# Mutating a minibinder against a nuclear transport factor 2 family protein

Our target was a nuclear transport factor 2 family protein from a Thermoplasmatota archaeon.

Target sequence: MQHTTKSETVLMAFERYIDAFNNCDLEEIKRQLNVDVEIQFNGAIASQGRDTIIPDYDSDFKIGKQVEVTRGPVIQDNGETVDVDVTLVATTPGIEVVQLDVVYKYDVSSMTQVRHIIDNVKKLSS

Starting binder: RREALERAEREAEELRRKLEEKLGEPGIIPTPIAASEDDDDYYYYYIYYHPDGSKILLAVSAQ

Backbone model:
């Protein structure tokens, strides 16, 4: 019997999201983002709306930023939402290497990310 | 405290110049948007503003 759980579906989507980022696949990033996505940094709302943040991804691509999951993903099923809790190491060649914790909140009905909760950003090297 | 902020500001300016070179257009880094302390380190968070309105988050260690 073949069965894909809600958590497994979100995990597969998250893996596609990370691969899309590292391959500069802006179209897949657009598909993963809820139109009303909200970005939080250290407990404060930093950005709101897919159309607002898509240029930020394009800028990350232009500077060559790459990300690696170094902790997790830890999945929390909240019913209508599923959280993906990770630590990322983001490497921007010639600029810096940073570590950050992110919770990606997925809305299950749309399979899109509705919130990024970013904290504990620290520089590893530059 | 004041010395740490001054070092962070110098490092942020270096990052600004590097990003300007990579992007081919000047941008700005205003004052830090937040600061935090973790594992005896002190960090400032800066946003690099590209003229097209896009943003890049930067971390700068004060240590």
């Amino acid at each position: 019997m073949q069965h894909t759980t809600k958590s497994e579906t979100v995990l597969m989507a998250f893996e596609r999201y990370i691969d899309a980022f590292n391959n500069c696949d802006l179209e897949e990033i657009k598909r993963q983002l809820n139109v009303d996505v909200e970005i939080q940094f250290n407990g404060a709302i930093a950005s709101q709306g897919r159309d607002t943040i898509i240029p930020d991804y394009d800028s990350d691509f232009k500077i060559g930023k790459q990300v690696e999951v170094t902790r997790g993903p830890v999945i929390q099923d909240n019913g209508e939402t599923v959280d993906v809790d990770v630590t990322l190491v983001a490497t921007t060649p010639g600029i810096e290497v940073v570590q950050l914790d992110v919770v990606y909140k997925y809305d299950v009905s749309s399979m899109t990310q509705v919130r990024h909760i970013i904290d504990n950003v620290k520089k590893l090297s530059s | 405290r004041r010395e740490a902020l001054e070092r962070a500001e110098r490092e942020a300016e270096e990052l600004r110049r590097k990003l300007e070179e990579k992007l081919g257009e000047p941008g700005i880094i205003p004052t830090p948007i937040a600061a935090s302390e973790d594992d005896d380190d002190y960090y400032y968070y800066y946003i690099y503003y590209h003229p097209d309105g896009s943003k890049i988050l930067l971390a700068v260690s004060a240590q």

Every structure and effect I describe was computed, and none was confirmed by experiment.

## L15->Y

We began in the binder's helix, with L15->Y. The starting design had no reliable placement on the target, so L15 had no contacts to speak of.

Following this mutation, the target was predicted to be bound worse than by the baseline, our best design so far. The variant had no credible placement either, so contacts could not tell us why. We kept leucine.

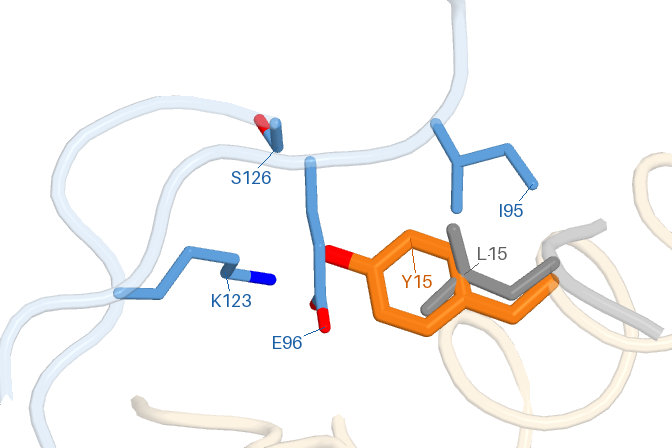
L15->Y near target I95, E96, K123 and S126, with the old side chain gray, the new one orange and target residues blue. Dashes in these pictures mark polar contacts in a single prediction; only those that persist from model to model count as bonds in the text.

## L58->G

L58->G removed a side chain from the binder's third strand, again with no known partner.

This appeared, in the prediction, to impair binding. The complex remained undefined, leaving nothing to interpret, and the starting design stayed our baseline.

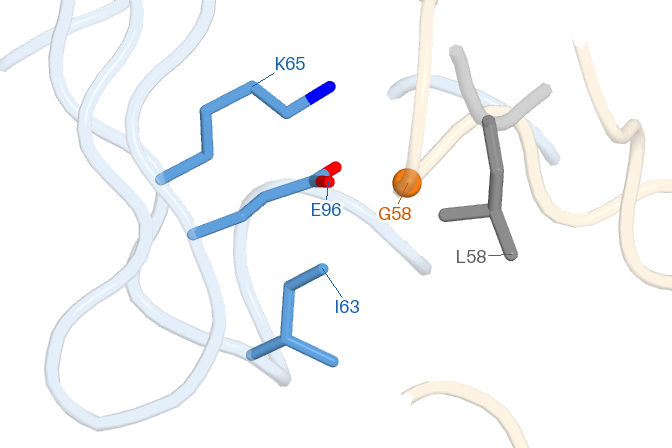
L58->G near target I63, K65 and E96, with the old binder laid onto the new pose.

## I56->K

On the same strand, I56->K put a positive charge in place of an isoleucine whose contacts were unknown.

This binder was expected to hold the target less avidly than the baseline. Its position was still uncertain, so I can offer no structural reason. Isoleucine stayed.

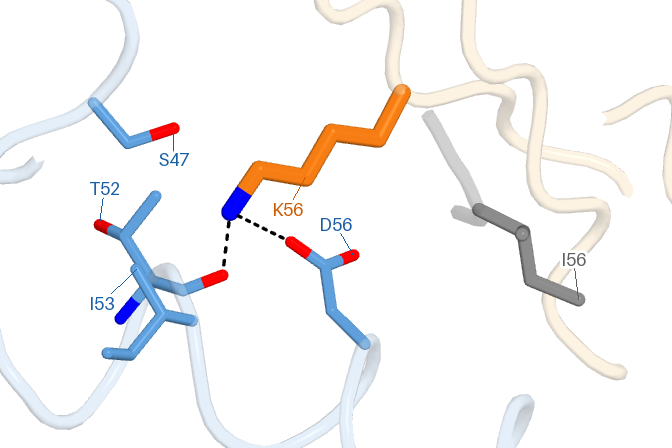
I56->K near target S47, T52, I53 and D56, with the old binder laid onto the new pose.

## H50->L and A59->V

Here two mutations came together, H50->L on the second strand and A59->V on the third. Neither original residue had an established contact.

With the pair, the target was predicted to be bound better, and this variant became the baseline. Now we had an interface to look at. Binder L50 only grazed target S59, while binder V59 made a backbone hydrogen bond to target E96 and nestled against V98 and K123. Valine favors strands and may have steadied this edge of the binder, but with both mutations made at once, we could not divide the credit.

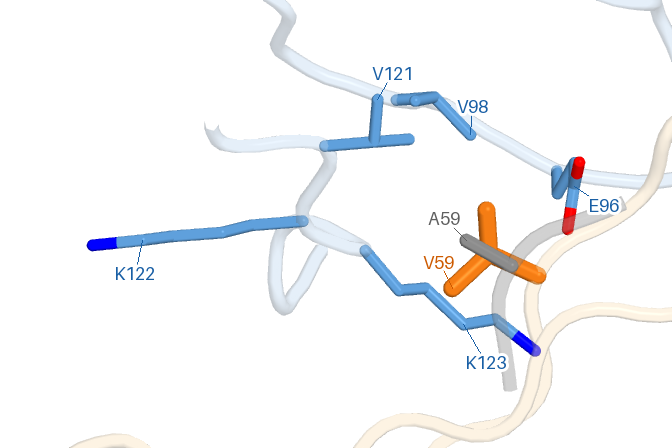
A59->V beside target E96, V98, V121, K122 and K123.

## Y45->R

Y45->R replaced a second-strand tyrosine that lay against target F41 and V121 and hydrogen-bonded to the V121 backbone.

The mutation appeared to impair predicted binding severely, and the binder lost its defined placement. Think of what tyrosine offered: a flat ring for two hydrophobic neighbors, with a hydroxyl at its tip. Arginine can donate hydrogen bonds, but its flexible, charged chain was probably a poor substitute for the ring. We kept Y45.

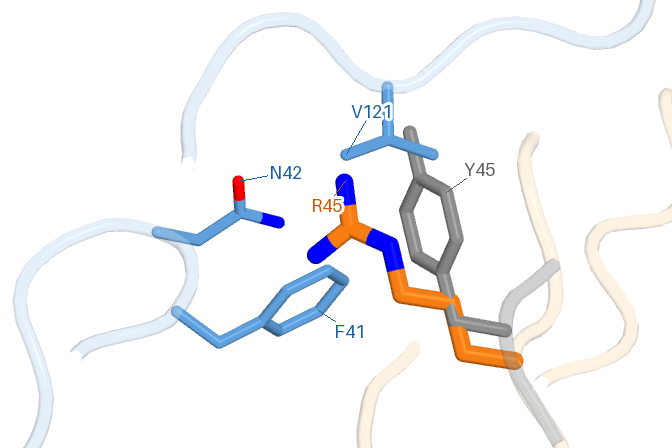
Y45->R near target F41, N42 and V121, with the variant laid onto the earlier design's pose.

## D38->G

D38->G removed an acidic side chain from the first strand, where it had no lasting contact with the target.

This binder was expected to bind about as avidly as the baseline. Glycine found no partner either. Elsewhere, binder L15 and L19 picked up target I95 and I63 respectively, while binder L58 let go of I95 and E96, and binder S61 of K123. Those shifts may have canceled out. The mutation was not carried forward.

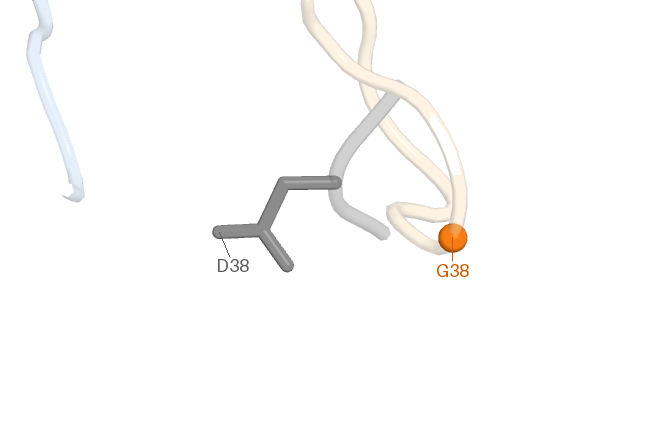
D38->G, with the old binder laid onto the new pose and no target residue close enough to draw.

## A34->E

A34->E added a charge to that same strand, at an alanine with no regular target partner.

Following the mutation, the target was predicted to be bound about as well as before. The glutamate engaged nothing consistently, and binder S61 lost its touch on target K123. Presumably a charge without a partner had little to offer, and the baseline stood.

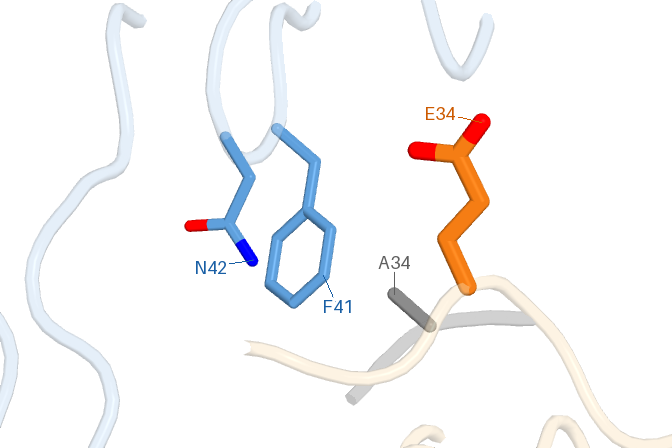
A34->E near target F41 and N42.

## K22->G

Back in the helix, K22->G took away a lysine that rested on target I63 and hydrogen-bonded to the backbone of P93.

This appeared to weaken modelled binding, and the complex could no longer be placed with confidence. Remember that lysine is more than a charge: its hydrocarbon stem can cover a hydrophobic residue while its amine reaches a carbonyl. Glycine does neither and tends to destabilize helices, so either effect could have mattered. K22 stayed.

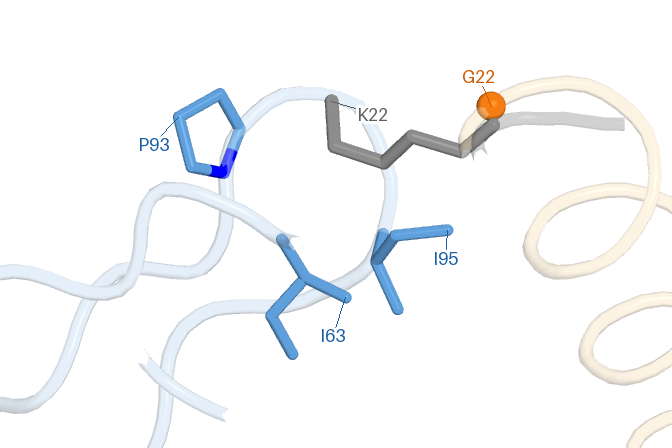
K22->G beside target I63, P93 and I95.

## V59->I

V59->I added one carbon to the third-strand valine that touched target V98 and K123 and bonded through its backbone to E96.

The variant was expected to bind less avidly than the baseline. Yet isoleucine kept all those contacts and also reached target V121, while binder S61 came away from K123. Perhaps the extra bulk nudged the end of the strand, though the contacts did not settle it. Touching more residues was no guarantee of a better prediction, and we kept valine.

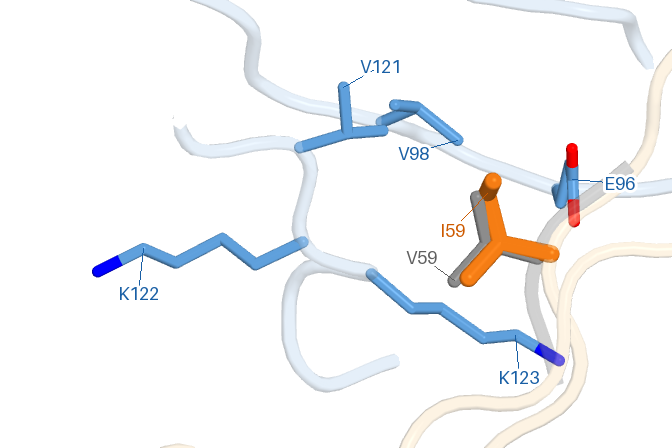
V59->I beside target E96, V98, V121, K122 and K123.

## Y45->Q

Y45->Q offered glutamine in place of the tyrosine that covered target F41 and V121 and bonded to the V121 backbone.

After this mutation, the target was predicted to be bound worse, and the binder had no dependable placement. Glutamine is neutral, so arginine's charge was unlikely to have been the whole problem. Both replacements lacked the ring, which suggested that hydrogen-bonding ability alone was not enough. Tyrosine remained.

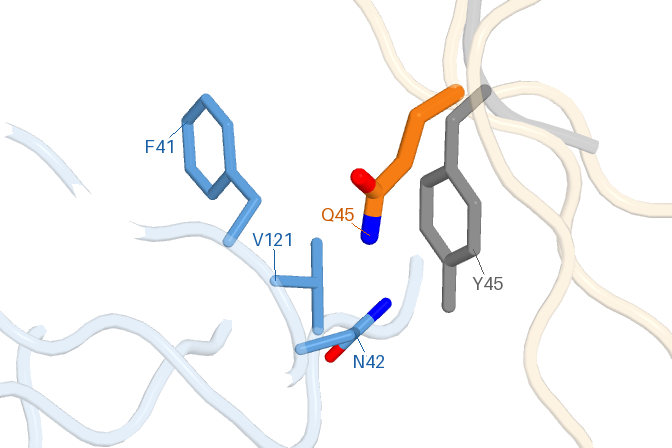
Y45->Q beside target F41, N42 and V121.

## Y43->Q

Y43->Q made the same exchange two residues earlier, where tyrosine leaned on target K122 and K123.

This appeared to have essentially no effect on predicted binding. Glutamine still lay against K122 and now hydrogen-bonded to the K123 backbone, plausibly making up for the lost packing. Notice the contrast: beside two flexible lysines the ring was replaceable, whereas beside F41 and V121 it had not been. With no gain, we retained Y43.

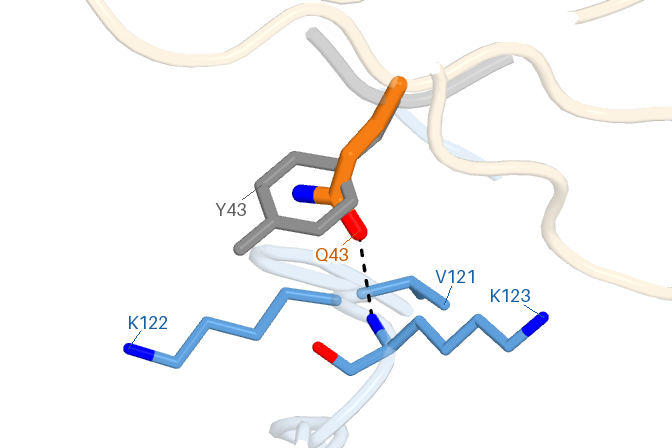
Y43->Q beside target V121, K122 and K123.

## Y43->D and V59->A

This variant shortened two strand residues. Y43->D replaced the ring lying on target K122 and K123, and V59->A trimmed the valine that met target E96, V98 and K123.

The binder was expected to hold the target less avidly than the baseline, and we took neither mutation. Aspartate only brushed V121 and K122, forming no salt bridge despite the nearby lysines. Alanine kept valine's partners and backbone bond, and binder L19 gained target I63. Smaller side chains may have covered the surface less well, but we could not say which mutation was responsible.

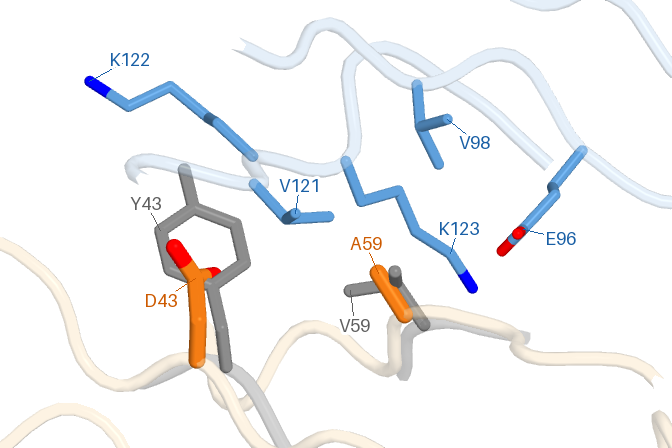
Y43->D and V59->A beside target E96, V98, V121, K122 and K123.

## L23->Y and L58->M

L23->Y changed a helix leucine seated against target K62 and I63, and L58->M changed a strand leucine touching target I95 and E96.

Together they appeared to impair predicted binding greatly, leaving no trustworthy arrangement of the complex. Tyrosine may have been too bulky, or methionine may have disturbed the strand; the pair did not distinguish these explanations. Both leucines stayed.

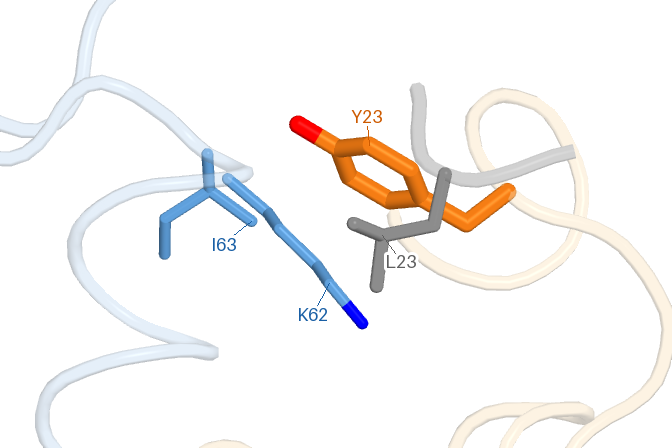
L23->Y beside target K62 and I63.

## L23->F and D38->N

L23->F put phenylalanine at the helix position facing target K62 and I63, while D38->N neutralized the first-strand aspartate that had no steady partner.

Following these mutations, the target was predicted to be bound worse, and the placement was again uncertain. Since glycine had been tolerated at position 38, I would suspect the ring at 23, although it was never tested alone. The baseline was unchanged.

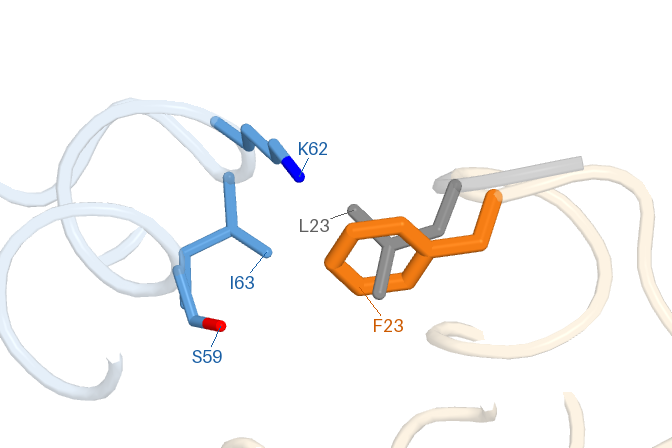
L23->F beside target S59, K62 and I63.

## L23->Q and Y45->W

L23->Q made the helix contact with target K62 and I63 polar. Alongside it, Y45->W enlarged the ring that met target F41 and V121 and bonded to the V121 backbone.

This binder was expected to bind far less avidly than the baseline, and it had no settled position on the target. Glutamine would suit isoleucine poorly, and tryptophan lacks tyrosine's hydroxyl, so either or both could have contributed. We kept neither.

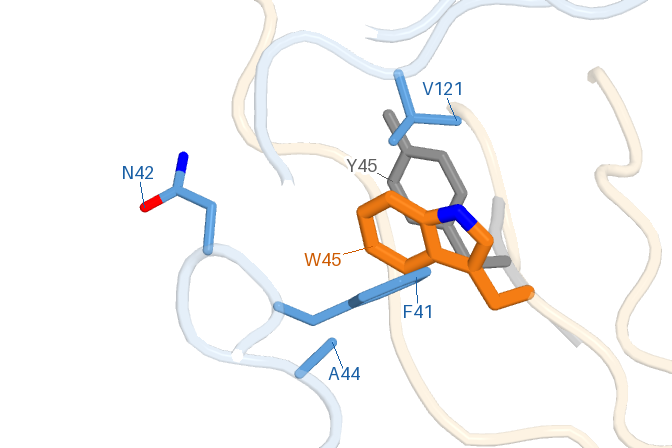
Y45->W beside target F41, N42, A44 and V121.

## I47->A

I47->A shrank a second-strand residue that had no persistent contact with the target.

The mutation appeared to improve predicted binding, and it joined the baseline. Alanine made no steady contact either. What changed was binder K55, which gained a hydrogen bond to target S47 and stopped packing against target D56. Removing bulk may have let the neighboring strand settle differently, so the benefit was probably indirect.

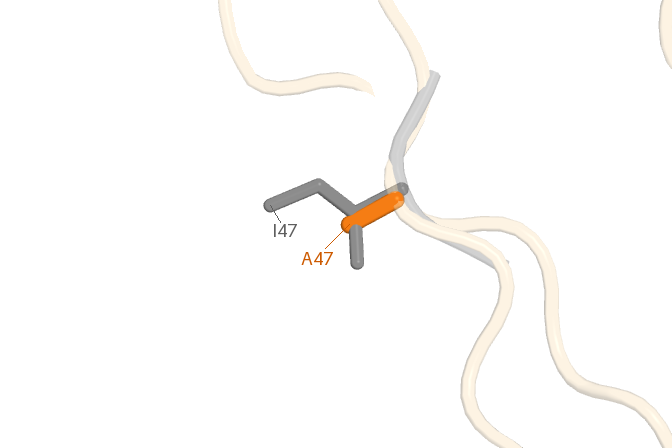
I47->A, with no target residue close enough to draw.

## L58->G in the new background

L58->G came up again, now in a binder whose third-strand leucine lay against target I95 and E96.

This time, the target was predicted to be bound better than by the baseline, and we kept the mutation. Glycine scarcely reached E96, but binder L19 in the helix now met target I63 and I95. Meanwhile, binder V59 lost a backbone hydrogen bond to target K123, and binder S61 lost its contact there. My reading is that removing the leucine let the helix close onto the two isoleucines. The same mutation had fared worse in the starting design, where there may have been no settled interface to refine.

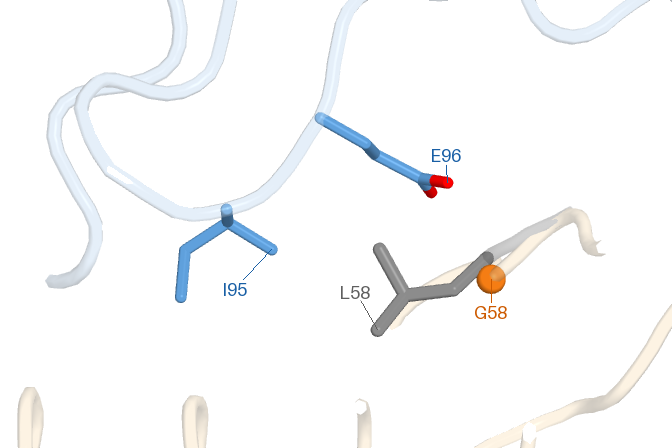
L58->G beside target I95 and E96.

## What the target asked of a binder

The best design carried I47->A, H50->L, L58->G and A59->V. It was predicted to bind far better than the starting design, with a confidently modelled interface.

Final binder: RREALERAEREAEELRRKLEEKLGEPGIIPTPIAASEDDDDYYYYYAYYLPDGSKILGVVSAQ

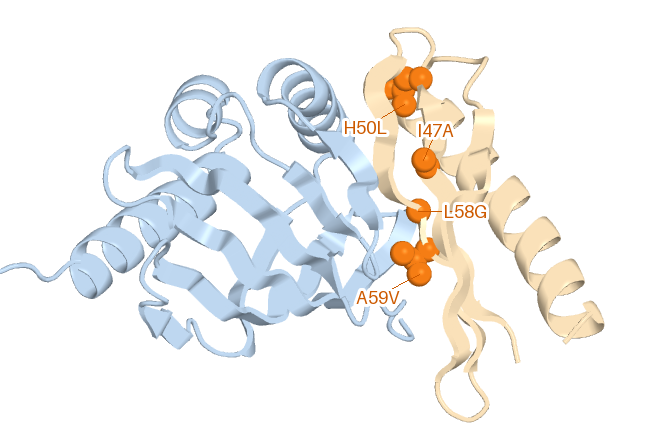
The final complex, with the target pale blue, the binder pale orange and the side chains that differ from the start as orange spheres.

So what did the predictions favor? First, hydrocarbon over target I63 and I95. The binder's helix supplied it through K18, L19, K22 and L23, with K22 also bonding to the backbone of target P93. Glycine at 22 fared worse, as did every variant with an aromatic or polar residue at 23, though each of those carried a second mutation.

Second, they favored tyrosine at binder position 45, covering target F41 and V121 and bonding to the V121 backbone. Arginine and glutamine were residues to avoid there. Position 43, against target K122 and K123, accepted either tyrosine or glutamine. Binder D38 ended up in a salt bridge with target K122, but its value in that design was untested.

Third, they favored a closely fitted third strand. Binder S54 and K55 made polar contacts with target S59, S47 and D56, binder I56 met target S59 and I63, and binder L57 joined the packing on F41. At position 59, valine was preferred to the larger isoleucine, lying against target V98 and K123 with a backbone bond to E96. Once that interface had formed, the predictions favored less bulk at binder positions 47 and 58, with alanine and glycine apparently leaving room for other residues to reach the target.